# Substitutions in an antibody Fv against a Marinomonas acyl carrier protein

The target was an acyl carrier protein from Marinomonas: MKNITRNEIRALIREILEKNNDTNHIGDDDALISSGRLDSLDIAELMIYLQDEYGINTANSDPDFYNKLDSIESITQYINQHN

The starting Fv, numbered sequentially along each chain, was: VH: QVQLPESGPRLVKPSETLSLTCSVSGESINNYLIIWTWIRQHPGKGLEWIGNIRPSGRTFYSPSLKTRLTISIDTSKNQFYLRLNSATAADTAVYYCARIDTIPTSGFLFGETIDVWGQGTTVTVSS VL: DIVMTQSPLSLPVTPGEPASISCRSSQSLLRLDGLLYLDWYLQKPGQSPQLLIYLASNRFSGVPDRFSGSGSGTYFTLKISRVEAEDVGVYYCMQSYTRLPTFGQGTKVEIK

A model of the two together, with the target as the first chain:
């Protein structure tokens, strides 16, 4: 299994933001979903990719799961906890 | 088996609101991997993307139409809607609702491609 | 806005011969994953559009293998190896690079 760095997570998030036509600055603690810059599909795309490419366990039945991953920081902490 | 019939008034007077309904059949509209879409085609012309909506209610609008445009969704009725205010003759077109599917690939982002189209409904804005 | 420009706008063809349609984008459609976010659609006379090719080179389910797509950065090609009469219609490229997709102006393919 590959390890992923915080810088790689930032790059993936910036790719999703650019897909949403959003090139504004993003800091690690800035809101993603609650700001409306991303939605749960965007986070699901990221989590499926992380599972497929890095072997990170992203299976979750909580309907609010993706809303809890509201920043680069919180996504990074989740990955470190489940890697 | 998924079908996307469009419905609504076929004649709209200038300055009034163009309103259309897409009734989704064969699947639930409430699928977070799906983006629901409006596209139009002017007489004898090409395709023009109008806007998208996700089941969450999040929208993306064509910049040229965004000041007049509202797309909404009602997951309990399995329908999504187009409202285009202040209609002009330039809004005369065939209007399609469509489904954008997120297609898993070997890449990071899903392909977002239109895999199901409605049959289209002609709306005329009479001058 | 990403502008999509197709060439030619009209393409008369003879059945059995190859055909080629090009599409150019005003910016690269290549993302970090190495994929090109460009789709092709065909609108046959009197019909709704239908998907042919997604992500530059992948045939959609049910699309004959005489259709192929290729491209780089800003330049994309749809090829029909042997045109059939049922291939007439208007072909559109569309960028799927952003959630603000845009179409090319279309290429009308017709039997001469």
């Amino acid at each position: 299994m590959k390890n992923i760095t915080r810088n790689e997570i930032r790059a993936l998030i910036r790719e999703i933001l650019e897909k949403n036509n959003d090139t504004n600055h993003i800091g690690d603690d800035d809101a993603l979903i609650s700001s409306g810059r991303l939605d749960s599909l965007d986070i699901a795309e990221l989590m499926i990719y992380l599972q497929d490419e890095y072997g990170i366990n992203t299976a979750n039945s909580d309907p609010d799961f993706y809303n809890k991953l509201d920043s680069i920081e919180s996504i990074t902490q989740y990955i470190n906890q489940h890697n | 088996q998924v079908q996307l019939p469009e419905s609504g008034p076929r004649l709209v007077k200038p300055s009034e609101t163009l309103s259309l309904t897409c009734s989704v059949s064969g699947e639930s509209i409430n699928n977070y991997l799906i983006i629901w879409t409006w596209i139009r085609q002017h007489p004898g012309k090409g395709l023009e993307w109008i806007g998208n909506i996700r089941p969450s209610g999040r929208t993306f609008y064509s910049p040229s139409l965004k000041t007049r445009l509202t797309i909404s969704i009602d997951t309990s009725k399995n329908q999504f809607y187009l409202r285009l205010n202040s209609a002009t003759a330039a809004d005369t077109a065939v209007y399609y609702c469509a489904r954008i599917d997120t297609i898993p690939t070997s890449g990071f982002l899903f392909g977002e491609t239109i895999d199901v189209w409605g049959q289209g409904t002609t709306v005329t804005v009479s001058s | 806005d990403i502008v999509m420009t197709q060439s030619p706008l009209s393409l008369p063809v003879t059945p059995g011969e190859p055909a080629s349609i090009s599409c150019r984008s005003s910016q690269s459609l290549l993302r970090l994953d190495g994929l090109l976010y460009l789709d092709w659609y065909l609108q046959k006379p009197g019909q709704s559009p239908q998907l042919l090719i997604y992500l530059a080179s992948n045939r959609f389910s049910g699309v004959p293998d005489r259709f192929s797509g290729s491209g780089s950065g800003t330049y994309f090609t749809l090829k029909i190896s042997r045109v059939e009469a049922e291939d007439v219609g208007v072909y559109y490229c569309m960028q799927s690079y952003t959630r603000l997709p845009t179409f090319g102006q279309g290429t009308k393919v017709e039997i001469k």

All structures and binding outcomes described here were predicted by computation, and none was measured in an assay.

## Round 1: heavy F110M

The predicted change in binding for heavy F110M was negligible. The starting design could not be placed reliably on the target. In the variant, heavy M110 in CDR-H3 lay against target E45 and made backbone hydrogen bonds to target K19 and E45. These contacts brought no clear advantage, and the starting design was retained.

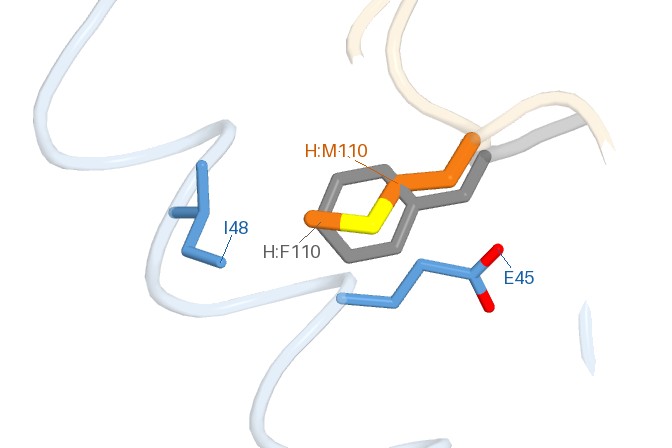
Heavy F110M is shown near target E45 and I48, with the old side chain gray, the new one orange and target residues blue. These views use one predicted model apiece and draw its polar contacts as dashes; the text goes by what most predictions agree on, which may be fewer bonds.

## Round 2: heavy F60H/E112D and light Y97H

With heavy F60H/E112D and light Y97H, binding was expected to be poorer than for the starting design. Two aromatic residues became smaller histidines, and an acidic side chain was shortened. Neither design had a dependable binding geometry, so contacts could not explain the decline. The substitutions were dropped.

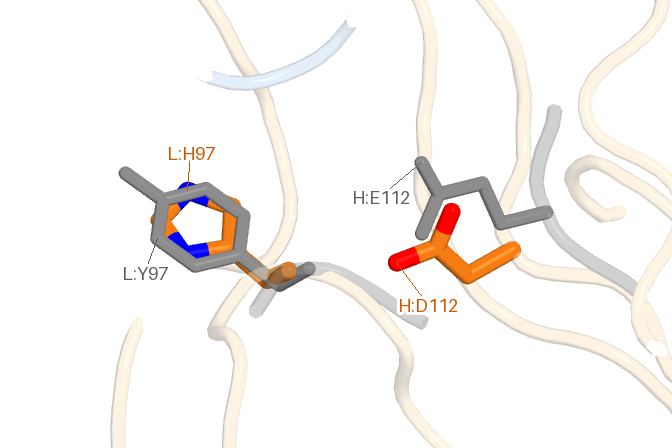
Light Y97H and heavy E112D are shown with the old binder laid onto the new pose and no target residue close enough to draw.

## Round 3: light Y97T

Light Y97T lowered the predicted affinity and was not kept. It replaced a large phenolic ring in CDR-L3 with a short, branched alcohol. The loss belonged to this substitution alone, but the complex remained too uncertain to show what the tyrosine had contributed.

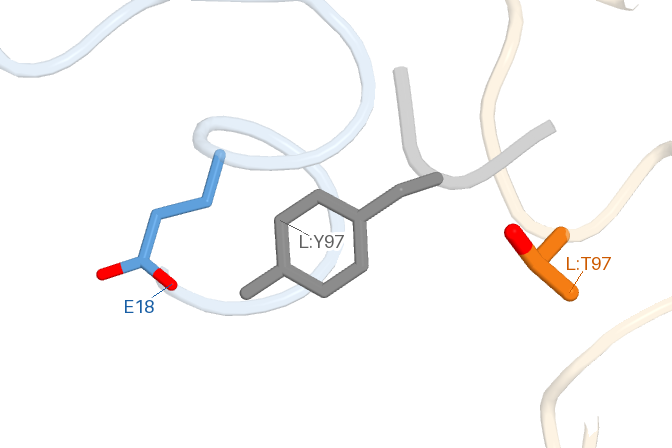
Light Y97T is shown with target E18.

## Round 4: heavy S56A and light R31K/Y97E

The model suggested that heavy S56A with light R31K/Y97E left affinity lower than before. The set removed a hydroxyl from CDR-H2, exchanged one cation for another in CDR-L1 and added an acid to CDR-L3. No trustworthy contacts emerged to separate these effects, and the starting design stood.

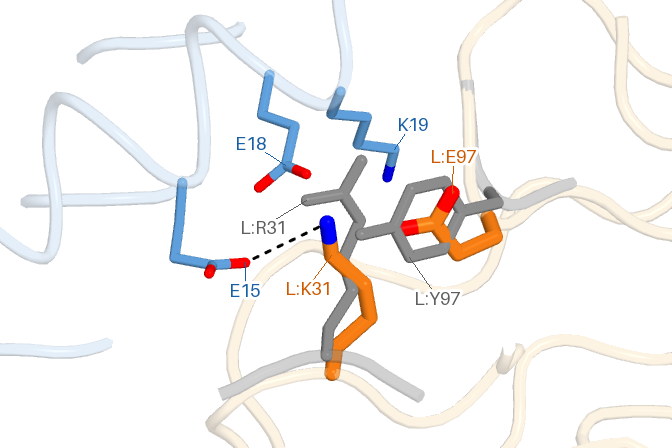
Light R31K/Y97E is shown with target E15, E18 and K19.

## Round 5: heavy R58K/E112Y

According to the prediction, the heavy R58K/E112Y variant bound less well than the best design so far. It preserved a positive charge in CDR-H2 and traded a negative one in CDR-H3 for an aromatic ring. Its placement on the target was unresolved, leaving the cause open, and the pair was set aside.

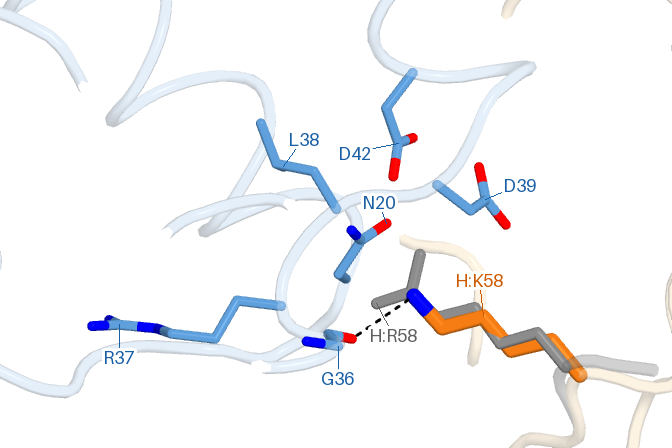
Heavy R58K is shown with target N20, G36, R37, L38, D39 and D42.

## Round 6: heavy R58M and light R31K/Y97H

The computed change in binding for heavy R58M with light R31K/Y97H was a decrease. Methionine removed the charge at heavy position 58, while both light substitutions had already appeared in unfavorable sets. Again there was no reliable interface to interpret, and nothing was carried forward.

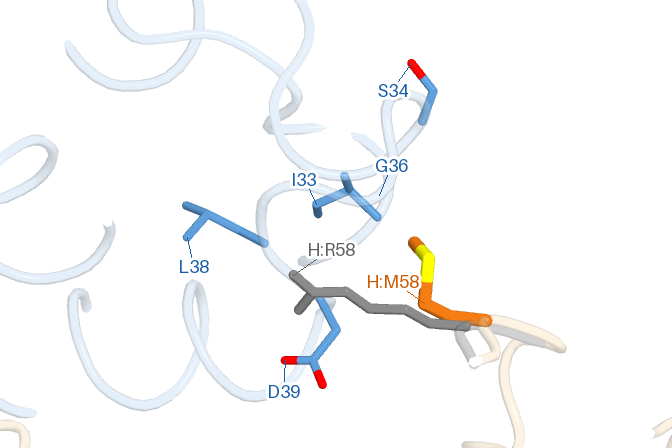
Heavy R58M is shown with target I33, S34, G36, L38 and D39, the old binder laid onto the new pose.

## Round 7: heavy Y32I

With heavy Y32I, binding was predicted to be far better, and this variant became the best design so far. The Fv now took up a well-defined position, although heavy I32 in CDR-H1 only grazed target S40, L41 and A44.

Such slight contact did not explain so large a gain. Possibly the bulky tyrosine had obstructed the approach to this target helix, and the more compact, nonpolar isoleucine allowed the other loops to settle against the target.

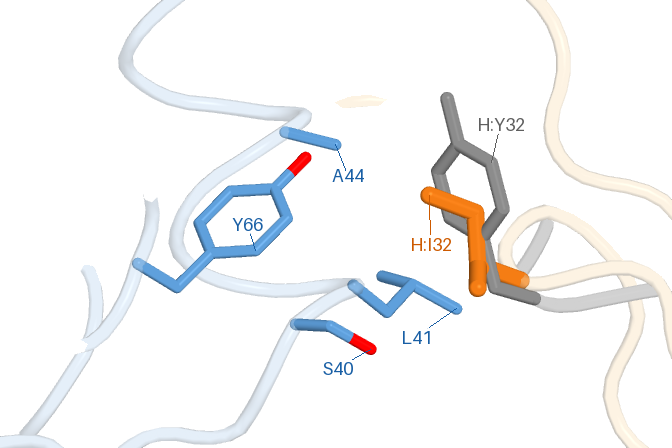
Heavy Y32I is shown with target S40, L41, A44 and Y66.

## Round 8: heavy R58Y/F108Q and light Y97D

Heavy R58Y/F108Q with light Y97D sharply lowered the modelled affinity and was discarded. Beforehand, heavy R58 had formed a salt bridge with target D42, rested on D39 and hydrogen-bonded to the backbone of R37. Heavy F108 had nestled among target L12, E15, I16, L46 and Y49, while light Y97 had only brushed target E18 and K19.

The variant no longer had a defined placement. A polar amide at a largely hydrophobic patch, the loss of a cation beside aspartates and a new acid near target E18 were all plausible causes, but none was tested alone.

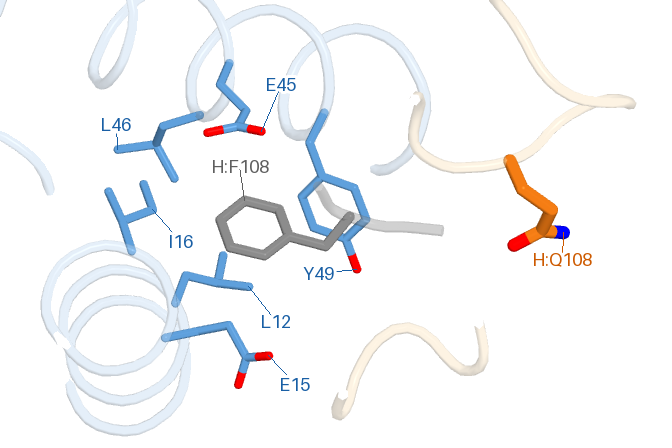
Heavy F108Q is shown with target L12, E15, I16, E45, L46 and Y49, the variant laid onto the earlier design's pose.

## Round 9: heavy R58K and light R99S

The model suggested that heavy R58K with light R99S left affinity higher than before, and both joined heavy Y32I in the best design so far. Heavy K58 kept the contacts with target D39 and the R37 backbone but lost the salt bridge to D42. Light S99 kept a hydrogen bond between its backbone and that of target K19. It gave up the arginine's packing on target K19, contacts with N20 and salt bridges to D42 and E45, but also removed a positive charge from beside K19.

Elsewhere, heavy I32 settled against target S40, and heavy R54 gained a hydrogen bond to target N20 while itself approaching the like charge of K19. Heavy L109 lost its contact with target E45, and heavy F110 its backbone bond to target K19. Since heavy R58K had also appeared in an unfavorable pair, relief of crowding or repulsion at light position 99 was a reasonable inference, though not an isolated effect.

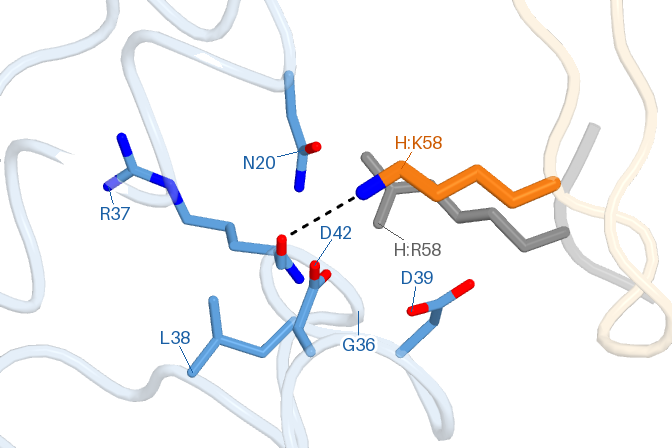
Heavy R58K is shown beside target N20, G36, R37, L38, D39 and D42.

## Round 10: heavy K58L/F110L

According to the prediction, the heavy K58L/F110L variant bound far worse than the best design so far, and it was dropped. Heavy K58 had engaged target D39 and the R37 backbone. Heavy F110 had covered target L41, A44, E45 and I48, with a backbone hydrogen bond to E45.

With leucine at both positions, the Fv could not be placed with confidence. Leucine lacked both the lysine's charged hydrogen-bond donor and the phenylalanine's broad face, and either loss might have mattered.

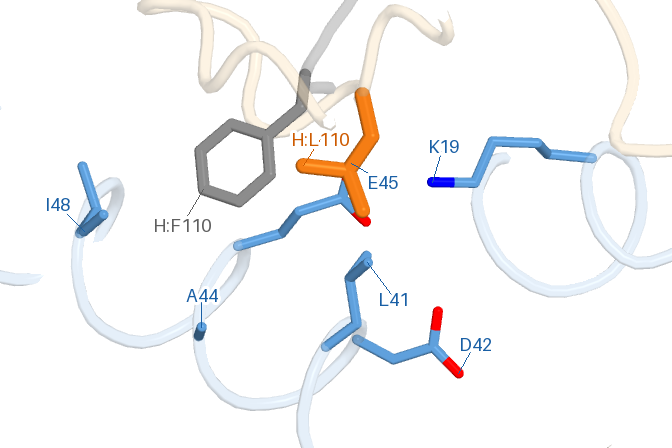
Heavy F110L is shown with target K19, L41, D42, A44, E45 and I48, the variant laid onto the earlier design's pose.

## Round 11: heavy R54M and light T98L

The predicted change in binding for heavy R54M with light T98L was a large decrease, and neither was kept. Heavy R54 had formed salt bridges with target D39 and D42, hydrogen-bonded to N20 and lain against D39 and L41. Methionine preserved only the packing on D39, and nearby heavy S56 lost its hold on that residue.

Light L98 made firmer contact with target K19 than threonine had, and light R31 gained a hydrogen bond to the backbone of target E15. The loss of the polar network around the target aspartates probably outweighed these gains and any relief of repulsion between heavy R54 and target K19.

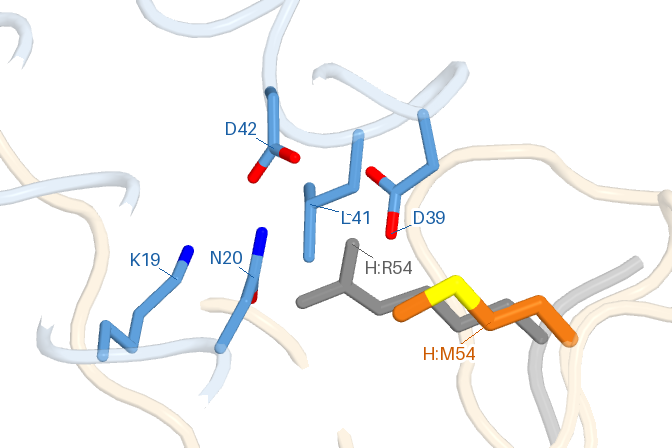
Heavy R54M is shown with target K19, N20, D39, L41 and D42.

## Round 12: heavy F60L and light Y97Q

With heavy F60L and light Y97Q, binding was expected to be poorer, and the pair was not retained. Heavy F60 had rested on target N20, whereas leucine only skimmed K19, N20 and N21. Light Y97 had lain against target E18, whereas glutamine found no lasting partner.

Light R31 also lost its salt bridges to target E15 and E18, although new hydrogen bonds reached the target backbone at G36 and K19. The aromatic rings may have helped to position this part of the interface.

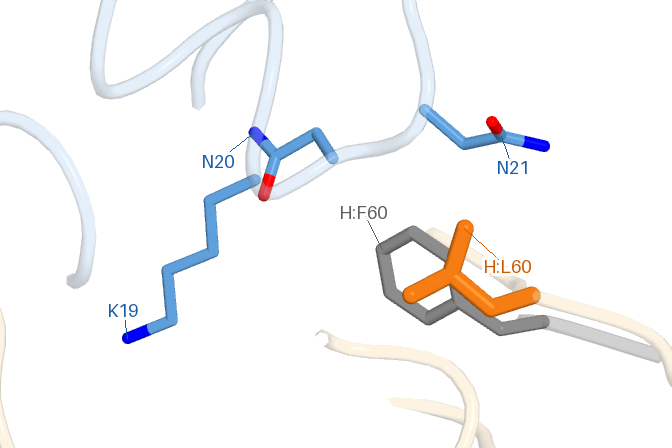
Heavy F60L is shown with target K19, N20 and N21.

## Round 13: heavy F60W/F110R

Heavy F60W/F110R greatly lowered the computed affinity and was discarded. Heavy W60 exchanged packing on target N20 for a hydrogen bond to its backbone. Heavy R110 gained a salt bridge to target E45 and a backbone hydrogen bond to K19, but abandoned L41, A44 and I48.

The new polar bonds probably failed to repay the lost nonpolar contact, though the tryptophan could have contributed. Methionine at heavy position 110 had been neutral, but only in the poorly placed starting design.

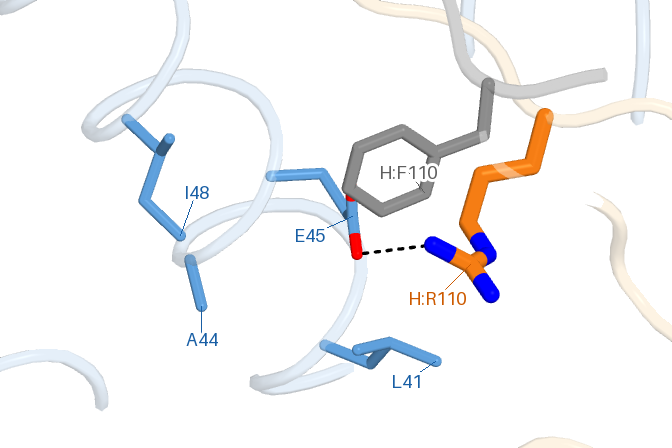
Heavy F110R is shown with target L41, A44, E45 and I48.

## Round 14: heavy T113L and light D33G/L35N

The model suggested that heavy T113L with light D33G/L35N left affinity higher than before, and all three entered the best design so far. None of these positions, in CDR-H3 and CDR-L1, touched the target consistently before or after.

Other contacts shifted instead. Heavy L109 moved from target I16 to E15 and K19, and heavy K58 gained a hydrogen bond to the backbone of target G36. Hydrogen bonds from heavy R54 to target N20 and from light L32 to target E15 disappeared. The benefit was presumably indirect, perhaps through altered loop shape or the removal of a negative charge from a binder facing an acidic target.

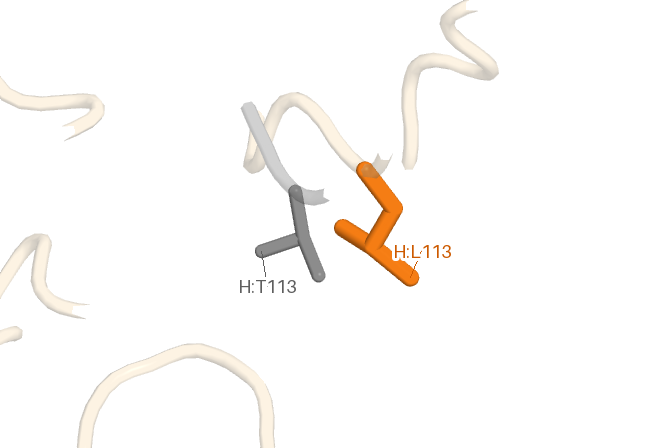
Heavy T113L is shown with no target residue close enough to draw.

## Round 15: heavy G111A and light L36N

According to the prediction, the variant with heavy G111A and light L36N bound about as well as the best design so far, which was retained. Neither position had a persistent target contact in either design, consistent with tolerance of the added methyl group and the more polar side chain.

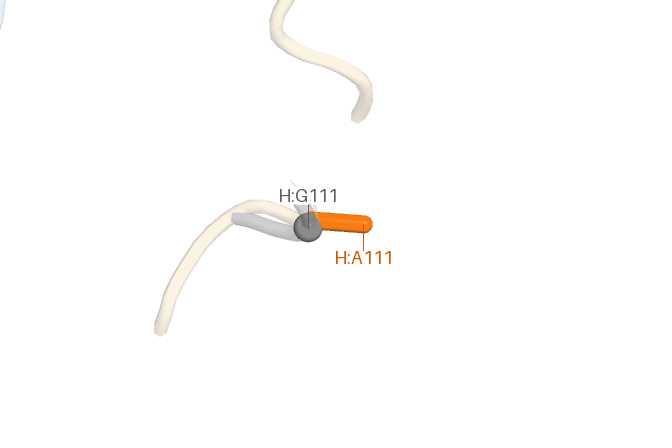
Heavy G111A is shown without target residues, none being near enough to draw.

## Round 16: heavy I114M

The computed change in binding for heavy I114M was essentially nil, and it was not carried forward. One nonpolar CDR-H3 side chain replaced another of similar size, and neither engaged the target steadily.

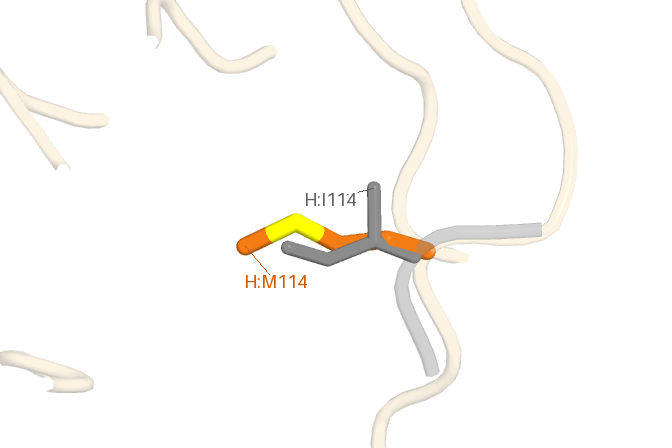
Heavy I114M is shown with no target residue within drawing range.

## Round 17: light Y97R/S99R

With light Y97R/S99R, binding was predicted to be poorer, and the pair was dropped. Light R97 formed a salt bridge with target E18, which the tyrosine had only brushed in this design. Light R99 kept the serine's hydrogen bonds to target K19 and N20, packed against both and restored salt bridges to D42 and E45, but again brought a positive charge close to K19.

Repulsion and the cost of stripping water from charged groups may have exceeded the value of the new ion pairs. This agreed with round 9, although light position 99 was never changed alone.

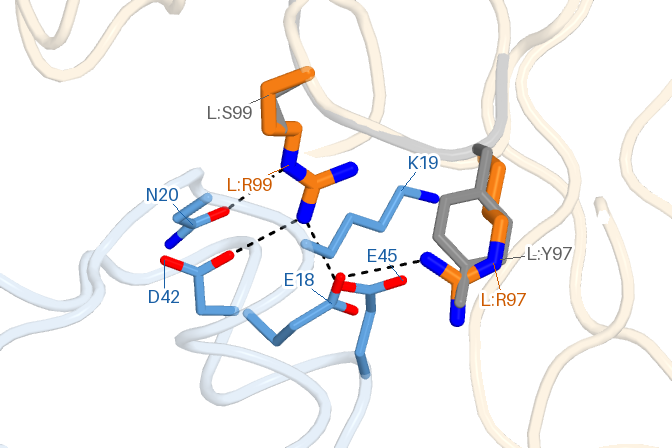
Light Y97R/S99R is shown with target E18, K19, N20, D42 and E45.

## Heavy Y32I/R58K/T113L and light D33G/L35N/R99S

The best design overall came from round 14. It had a confidently modelled interface and was predicted to bind far better than the starting design.

Its sequence was: VH: QVQLPESGPRLVKPSETLSLTCSVSGESINNILIIWTWIRQHPGKGLEWIGNIRPSGKTFYSPSLKTRLTISIDTSKNQFYLRLNSATAADTAVYYCARIDTIPTSGFLFGELIDVWGQGTTVTVSS VL: DIVMTQSPLSLPVTPGEPASISCRSSQSLLRLGGNLYLDWYLQKPGQSPQLLIYLASNRFSGVPDRFSGSGSGTYFTLKISRVEAEDVGVYYCMQSYTSLPTFGQGTKVEIK

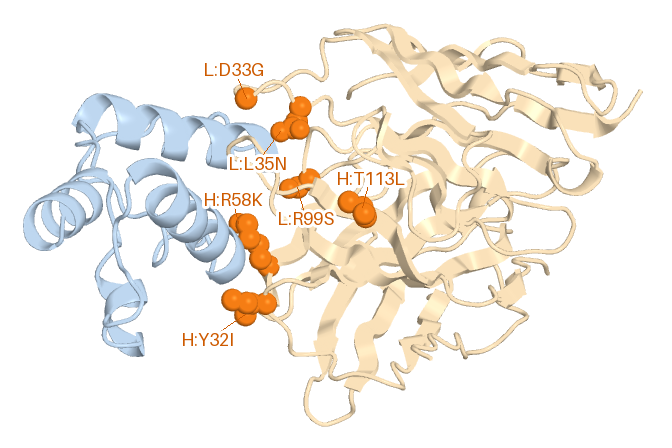
The whole final complex is shown with the target pale blue, the binder pale orange and side chains that differ from the start as orange spheres.

## What the predictions favored

The predictions favored large nonpolar side chains in CDR-H3 against the target's helices. Heavy F108 occupied the patch around target L12, I16, L46 and Y49, heavy F110 covered target L41, E45 and I48, and heavy L109 lay along target E15, K19 and E45. Heavy I35 and T102 added packing on target L41.

Around this core, they favored selective polar pairing. Heavy R54 bridged target D39 and D42, supported at D39 by the hydroxyl of heavy S56 and the lysine at heavy position 58. Light R31 paired with target E15 and E18, and heavy E112 with target K19. Aromatic residues remained at heavy F60 and light Y97, and every variant that replaced either fared worse.

Smaller residues were preferred in two places: isoleucine over tyrosine at heavy position 32, the only gain traced to a single substitution, and, less certainly, serine over arginine at light position 99. Mostly on the evidence of combined substitutions, the predictions argued against removing the cations near target D39, making heavy position 108 or 110 polar, and adding arginines around target K19 for the sake of more salt bridges.